The starting design is an antibody Fv modelled against a DUF4279 domain-containing protein. All three heavy-chain CDR loops rest on the target, with support from CDR-L1 and CDR-L3. The structures and binding outcomes described here all come from computation, and none has been measured.

Target sequence: MSMTSYIGLNVELPVREYEEESREKTLYIGQSFSDQGSLEEIQETKFPEKYVYEVTFDWWGLELSQYQDEEMYEENKQALHLLCDQMDAYLRPGEYFYLYTCWIGDESNLIEGEISLPLKDWYREGMELREQTLIRFVKNES

Starting design: VH: QVQLVQSGAEVKKPGASVKVSCKAFGYTSKRYIIHWVRQAPGQGLEWVGWIFPSQNMANYAQKFQGRVTMTRDTSISTAYMELSRLRSDDTAVYYCARFDLRYIKVDIWGQGTMVTVSS VL: DIQMTQSPSSVSASVGDRVTIACRASESVSSYLNWYQQRPGKAPQLLIYAASTLQSGVPSRFSGSGSGTDFTLTINSLQPEDFATYYCQQLAGKSSTFGGGTKLEIK

Here is the predicted structure of the unmutated complex.
Amino acid sequence: MSMTSYIGLNVELPVREYEEESREKTLYIGQSFSDQGSLEEIQETKFPEKYVYEVTFDWWGLELSQYQDEEMYEENKQALHLLCDQMDAYLRPGEYFYLYTCWIGDESNLIEGEISLPLKDWYREGMELREQTLIRFVKNES
Amino acid sequence: QVQLVQSGAEVKKPGASVKVSCKAFGYTSKRYIIHWVRQAPGQGLEWVGWIFPSQNMANYAQKFQGRVTMTRDTSISTAYMELSRLRSDDTAVYYCARFDLRYIKVDIWGQGTMVTVSS
Amino acid sequence: DIQMTQSPSSVSASVGDRVTIACRASESVSSYLNWYQQRPGKAPQLLIYAASTLQSGVPSRFSGSGSGTDFTLTINSLQPEDFATYYCQQLAGKSSTFGGGTKLEIK
Repeated sequence: MSMTSYIGLNVELPVREYEEESREKTLYIGQSFSDQGSLEEIQETKFPEKYVYEVTFDWWGLELSQYQDEEMYEENKQALHLLCDQMDAYLRPGEYFYLYTCWIGDESNLIEGEISLPLKDWYREGMELREQTLIRFVKNES
Repeated sequence: QVQLVQSGAEVKKPGASVKVSCKAFGYTSKRYIIHWVRQAPGQGLEWVGWIFPSQNMANYAQKFQGRVTMTRDTSISTAYMELSRLRSDDTAVYYCARFDLRYIKVDIWGQGTMVTVSS
Repeated sequence: DIQMTQSPSSVSASVGDRVTIACRASESVSSYLNWYQQRPGKAPQLLIYAASTLQSGVPSRFSGSGSGTDFTLTINSLQPEDFATYYCQQLAGKSSTFGGGTKLEIK
């Protein structure tokens, strides 16, 4: 009974550089999956990419919803900015990563939507990035 | 120390509604889920639903869908459960309990609120 | 909703006995299963979470095992304070379900 996020990309991240200790108020990116079956399901049904990682902020998935209180929305927005900034360091122009947020246990559900966003300047005021949406962040050629 | 304190006992007639409150003390994070669980006299525990206050999100057991509403007032750290169209078999102790996102557990329980539905 | 079948519904035992309580889910709940103790007139108390992890402050004579659909709570060397009702609870997905309970009575 928890919500998490997954990213998929064709570039291996240096997972050893991420601390496992406290995840309070920090962005976690890693492969210490609490549910191995969920990882396999995501790999098989959502991401064709070679590497999959779990992503959370303060033990929760990265969703932007109009129903969230202002503090949670802003925290998740900043976490997404940080994620995109970190991915920018590893991706070459024209490359991308996928982001998918769902409840643990719902990994086999059909996606409810698919969108593509620029890796930089992806945010629009009042934007929603909901669970069960497959989001592709693309690093522009320029 | 985290603690949940619930509103007092209620006596209701069939067809009425009841609203039970659950006030949280000692929380350091706004990212918490409150579960509601009931227990009829001499019976087992029955899950009613949960609310995630900061997400303004709730989910209910199928049995209660359409009769239960869970709400919150984050300014006073309080969650609410309202059950409508009461009947005698809704007589139970209603508990609120904290769901810990970190460990996926329900570890801190309120003292319970007795709701009696009688004609 | 995932159904939880708990057995036995009651058991009589003596102080010092070993007791095993079972819980079976209608579909996989992975390891998202909790065990509770409830004494008469009291709120439930968490014993075990994540199927096998002992909650802080719970005596080591309690242990849990299983994953997927079949789970077991074991109490080694029963003490007088262990005579209570025990419940399992699944926390997989967006909903939750309790088992029917097991009343542990003194023989």

Binder residues carry the prefix H: or L: for the heavy or light chain, and target residues have no prefix. Numbering is sequential along each chain and follows no antibody scheme.

The target's first residue, M1, lies among H:H35, H:W50, H:F99 and L:L91. Its tryptophans provide further nonpolar surface: W59 meets H:R102, W60 meets H:I33, H:F52 and H:L101, and W103 meets H:W50, H:M57 and L:K94. Salt bridges join H:K30 to E71, H:R31 to D58 and E75, and L:K94 to E131. Each trial modifies the current lead, meaning the best design so far.

## Trial 1: H:Q55Y

The CDR-H2 replacement H:Q55Y leaves predicted binding unchanged. Glutamine lies against Q68 and M72 and hydrogen-bonds to Q68. Tyrosine keeps the packing, reaches W60 and bonds to E63 instead. The exchange brings no net advantage, so the starting design remains the current lead.

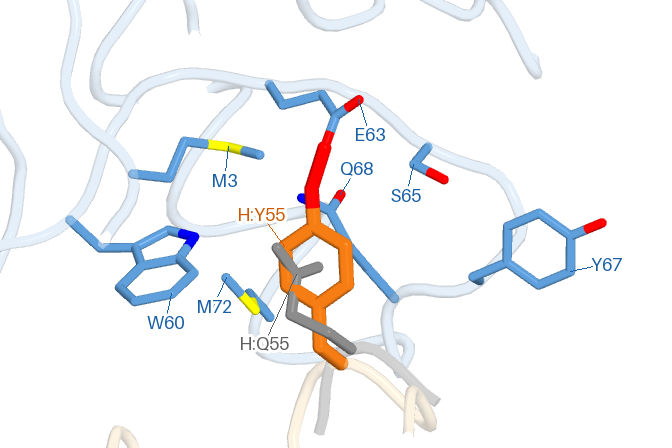
H:Q55Y near W60, E63, Q68 and M72, with the old side chain gray, the new one orange and target residues blue. Dashes in these pictures mark polar contacts in a single prediction; the text follows the consensus of the predictions, so the two can differ.

## Trial 2: H:R31K and H:N56F

Together, H:R31K and H:N56F score level with the current lead and are not kept. Lysine preserves the salt bridges to D58 and E75 but lacks arginine's hydrogen bond to N76. H:F56 rests on D69, whereas asparagine only grazes Y67. Elsewhere, H:Q55 loses its bond to Q68 while contacts form with S2 and E20, so gains and losses may cancel.

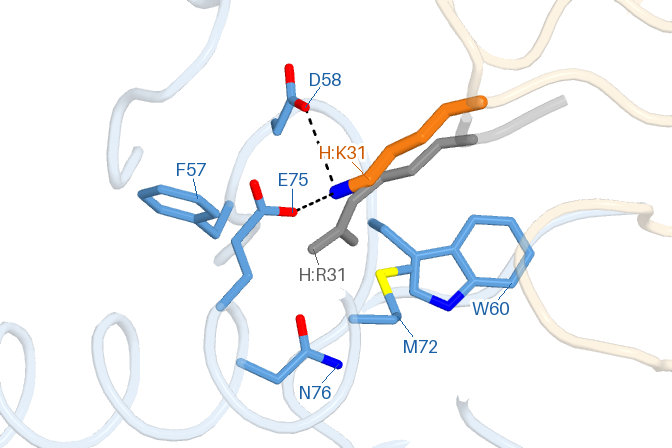
H:R31K beside D58, M72, E75 and N76.

## Trial 3: H:Q55M

With H:Q55M, the design ranks about the same, and the current lead stands. Methionine gives up the hydrogen bond to Q68, stays against Q68 and M72, and extends to W60. The added nonpolar contact may just offset the polar one lost.

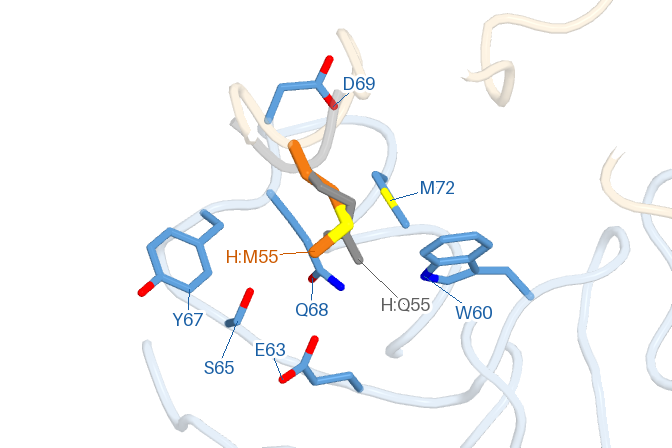
H:Q55M among W60, Q68 and M72.

## Trial 4: L:L91N

The predicted effect of L:L91N in CDR-L3 is neutral, and leucine is retained. Asparagine loses the packing against M1 but keeps the hydrogen bond between their backbones. The leucine side chain therefore seems to contribute little here.

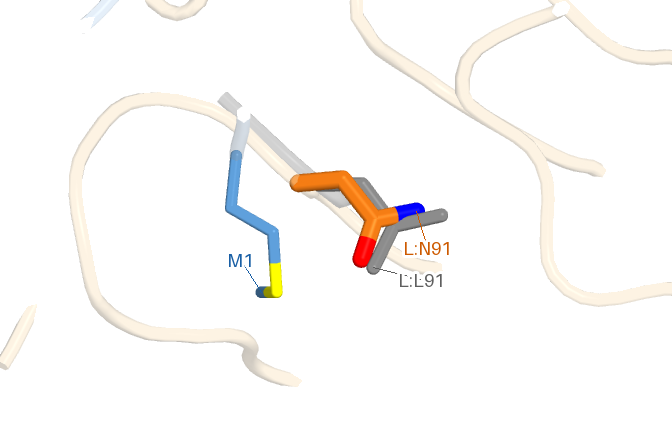
L:L91N next to M1.

## Trial 5: H:I33W and L:K94L

Combining H:I33W with L:K94L gives a design that scores far below the current lead and is discarded. Beforehand, H:I33 touches W60, while L:K94 lies on W103 and pairs with E131. The variant cannot be placed reliably on the target, so its contacts are unknown. Tryptophan may be too bulky, and leucine cannot form a salt bridge, but neither replacement can be blamed alone.

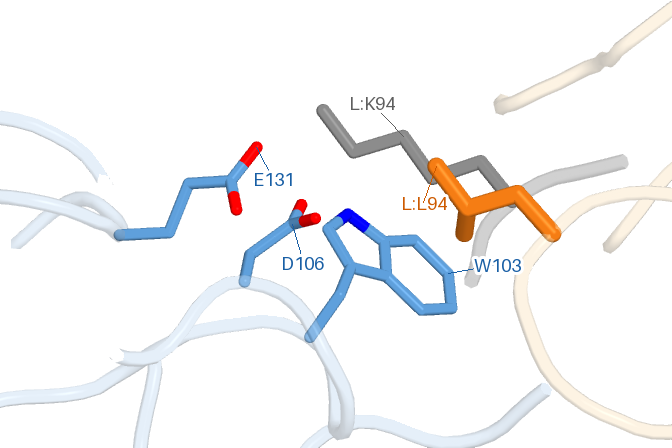
L:K94L with W103, D106 and E131.

## Trial 6: H:Q55M and H:N56R

Predicted binding is unchanged when H:Q55M is paired with H:N56R. Methionine again reaches W60. Arginine turns a marginal contact with Y67 into hydrogen bonds along the backbone of Q66, Y67 and Q68. These extra contacts do not explain the level result, and neither replacement is carried forward.

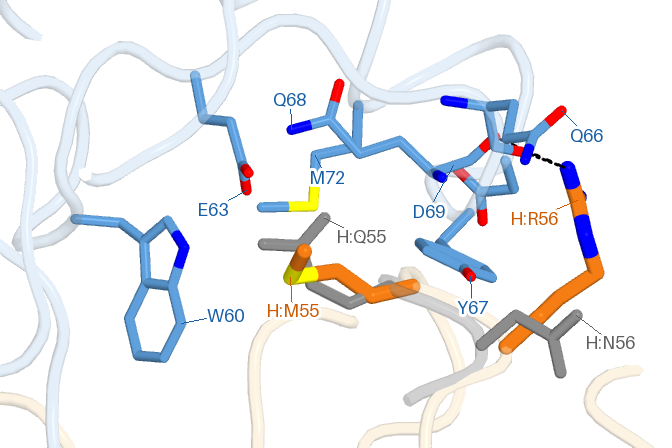
H:Q55M and H:N56R near W60, Q66, Y67 and Q68.

## Trial 7: H:I33L

H:I33L in CDR-H1 ranks alongside the current lead and is set aside. Leucine loses isoleucine's contact with W60 and only brushes M1. New contacts of H:R31 with F57 and H:S54 with M72 may compensate, or the original contact may be worth little.

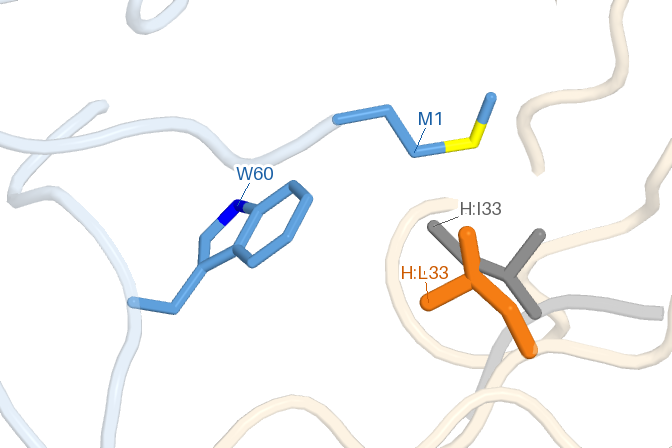
H:I33L with M1 and W60.

## Trial 8: H:S54H

The H:S54H variant is expected to bind about as strongly as the current lead, which stays. Histidine preserves serine's backbone hydrogen bond with D69 and adds further bonding to that residue. Such a bond can yield little when both partners must give up water to form it.

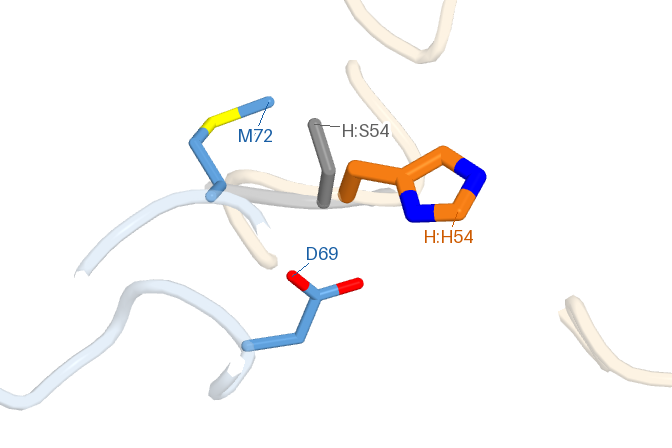
H:S54H beside D69 and M72.

## Trial 9: H:I33F and H:F99D

With H:I33F and H:F99D, predicted binding is improved, and this design becomes the current lead. Where isoleucine touches only W60, H:F33 spans M1, W60 and W103. In CDR-H3, H:D99 trades packing against M1 for a hydrogen bond to its backbone.

Nearby, H:L101 gains a backbone hydrogen bond to S2 and contact with W59, and H:R102 pairs with E24. Hydrogen bonds from H:R31 to N76, H:Q55 to Q68 and L:L91 to M1 disappear. Plausibly, the new ring takes over the nonpolar contact with M1 while aspartate satisfies its polar backbone, but their shares of the gain cannot be separated.

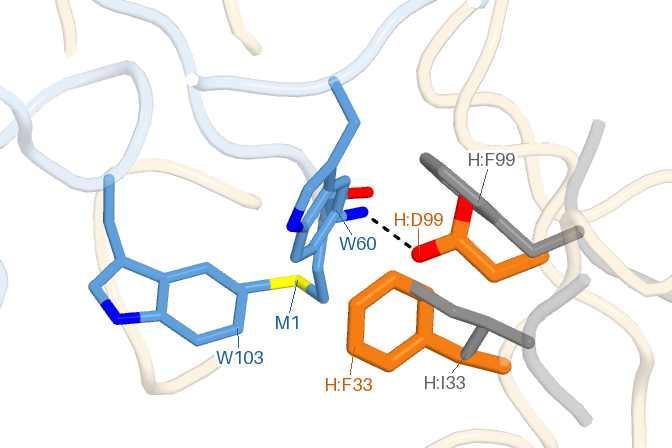
H:I33F and H:F99D with M1, W60 and W103.

## Trial 10: H:Q55H

H:Q55H scores about the same as the new current lead and is not adopted. Histidine retains glutamine's contacts with Q68 and M72 and both touches and hydrogen-bonds to W60. As with tyrosine and methionine, reaching W60 appears insufficient by itself.

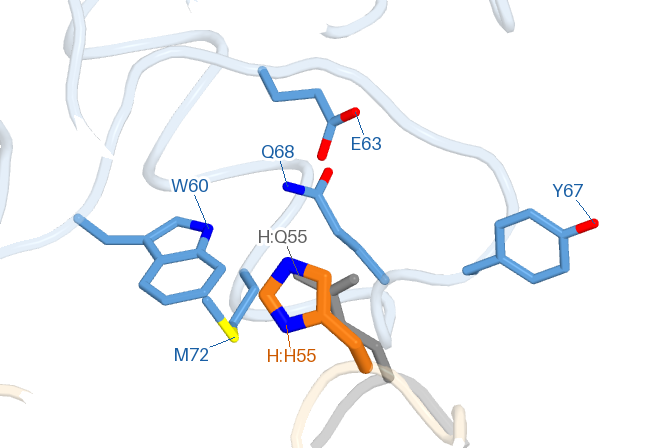
H:Q55H near W60, Q68 and M72.

## Trial 11: L:L91M

L:L91M makes no appreciable difference to predicted binding, so leucine stays. Methionine lies against M1 as leucine does, again suggesting a tolerant position. The salt bridge between H:R102 and E24 is lost without evident cost.

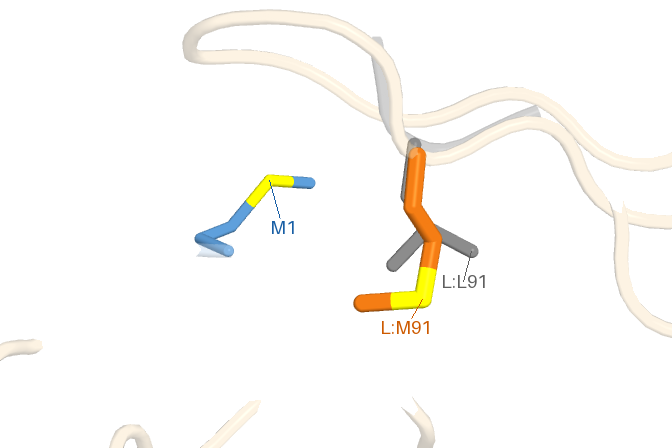
L:L91M beside M1.

## Trial 12: H:L101H

The CDR-H3 replacement H:L101H ranks higher and joins the current lead. Histidine keeps leucine's packing against W59 and W60 and its backbone hydrogen bond to S2, and adds a bond to the backbone of D58. Meanwhile, H:I104 meets the target's F33, and the salt bridges from H:R31 to D58 and H:R102 to E24 are lost. A polar ring probably suits a site where tryptophans adjoin accessible backbone groups.

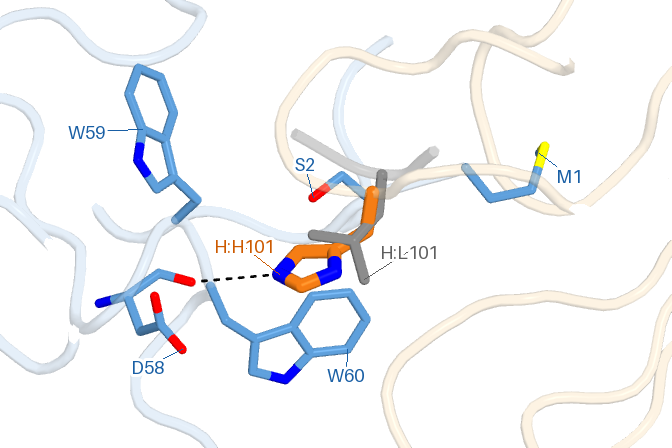
H:L101H among S2, D58, W59 and W60.

## Trial 13: H:Y103F

H:Y103F has a neutral predicted effect and is not retained. Tyrosine touches and hydrogen-bonds to E20, whereas phenylalanine, lacking the hydroxyl, makes no persistent target contact. The E20 interaction thus appears dispensable.

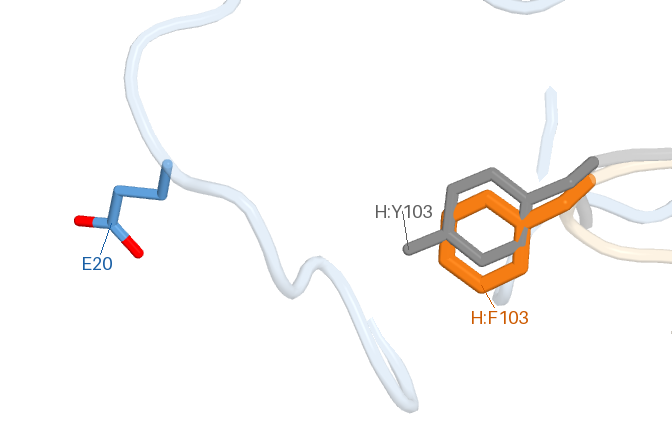
H:Y103F with E20.

## Trial 14: H:H101F and H:Y103P

A design carrying H:H101F and H:Y103P is expected to be a weaker binder, and the current lead holds. H:F101 lies against S2, W59 and W60 but loses the hydrogen bonds to S2 and D58. H:P103 scarcely reaches E20, and a salt bridge between H:K30 and D69 also goes. Since E20 seems dispensable, the bonds lost at H:101 are a plausible cause, although proline could also distort the loop.

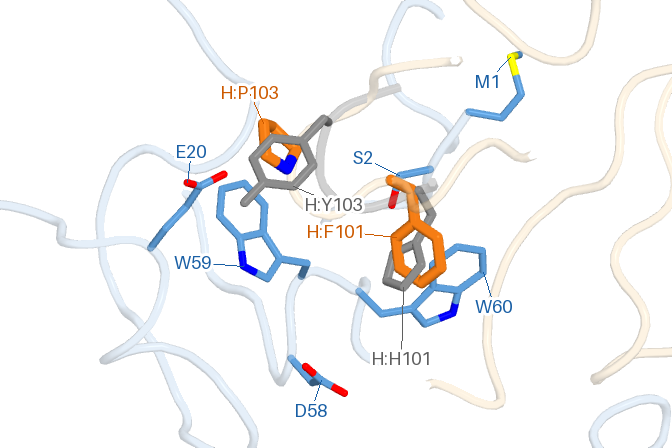
H:H101F and H:Y103P near S2, E20, D58, W59 and W60.

## Trial 15: H:D99Q

With H:D99Q, predicted binding is reduced, so aspartate is kept. Glutamine still bonds to the backbone of M1, and H:R31 regains its salt bridge to D58. However, H:H101 loses its bond to S2 and contact with W59, and H:F52 leaves M72. The shorter aspartate may position the loop better, and its charge may complement the target's free amino terminus.

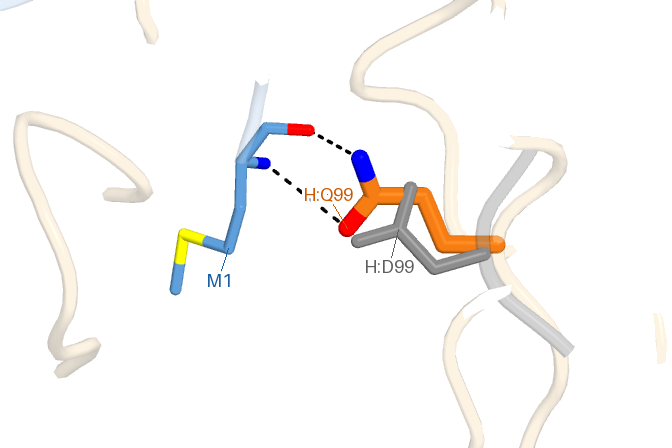
H:D99Q next to M1.

## Trial 16: H:Q55F

H:Q55F scores above the current lead and is carried forward. Phenylalanine keeps the contacts that glutamine now makes with Y67, Q68 and M72, and adds W60 and W103. Its neighbours adjust: H:N56 forms a backbone hydrogen bond with Y67, H:M57 moves from W103 to Y67, and H:F52 leaves W60. H:H101 also loses its bond to D58.

Among the residues tried here, only phenylalanine reaches W103, so bridging both tryptophans with a nonpolar ring may explain the gain. Tyrosine, methionine and histidine are tested on earlier leads, however, and the surroundings may also matter.

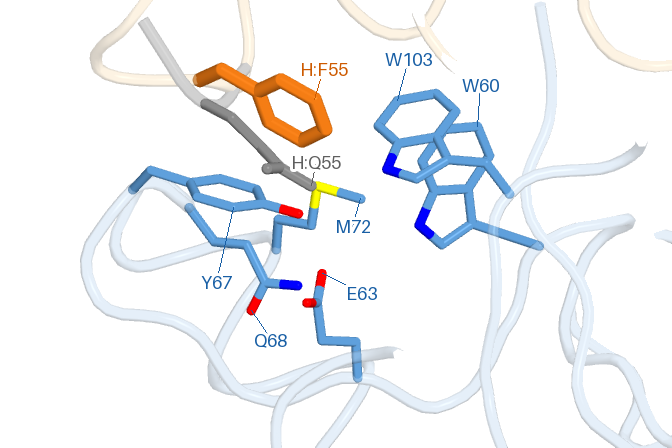
H:Q55F among W60, Y67, Q68, M72 and W103.

## The final design and the target's preferences

The best design overall carries H:I33F, H:Q55F, H:F99D and H:L101H. It ranks far higher than the starting design, and its interface is predicted with confidence.

Final design: VH: QVQLVQSGAEVKKPGASVKVSCKAFGYTSKRYFIHWVRQAPGQGLEWVGWIFPSFNMANYAQKFQGRVTMTRDTSISTAYMELSRLRSDDTAVYYCARDDHRYIKVDIWGQGTMVTVSS VL: DIQMTQSPSSVSASVGDRVTIACRASESVSSYLNWYQQRPGKAPQLLIYAASTLQSGVPSRFSGSGSGTDFTLTINSLQPEDFATYYCQQLAGKSSTFGGGTKLEIK

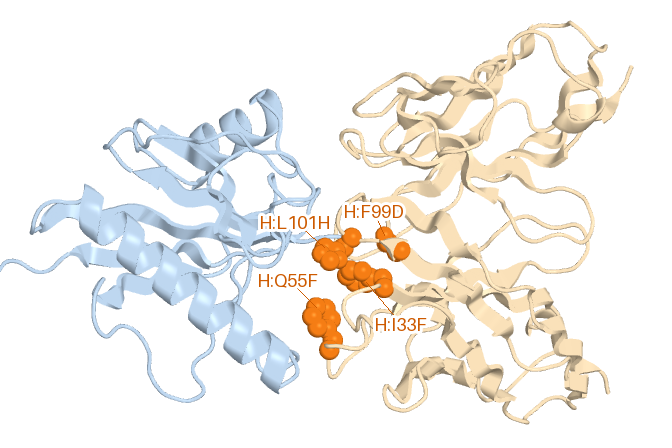
The whole final complex, with the target pale blue, the binder pale orange and side chains that differ from the start as orange spheres.

The predictions favor a binder that engages both the target's amino terminus and its tryptophans. Phenylalanine suits H:33 and H:55, each touching W60 and W103. Aspartate is preferred to glutamine at H:99, beside the backbone of M1. Histidine suits H:101, where it combines packing against W59 and W60 with hydrogen bonds, in the final model to S2 and the backbone of W59. Around this core, basic residues at H:30, H:31 and L:94 meet the acidic D69, E71, E75 and E131, although no trial isolates the value of these charges.

The predictions disfavor tryptophan at H:33 combined with leucine at L:94, and phenylalanine at H:101 combined with proline at H:103. They tolerate the replacements tried at L:91 and show no reward for simply adding hydrogen bonds at H:54 or H:56.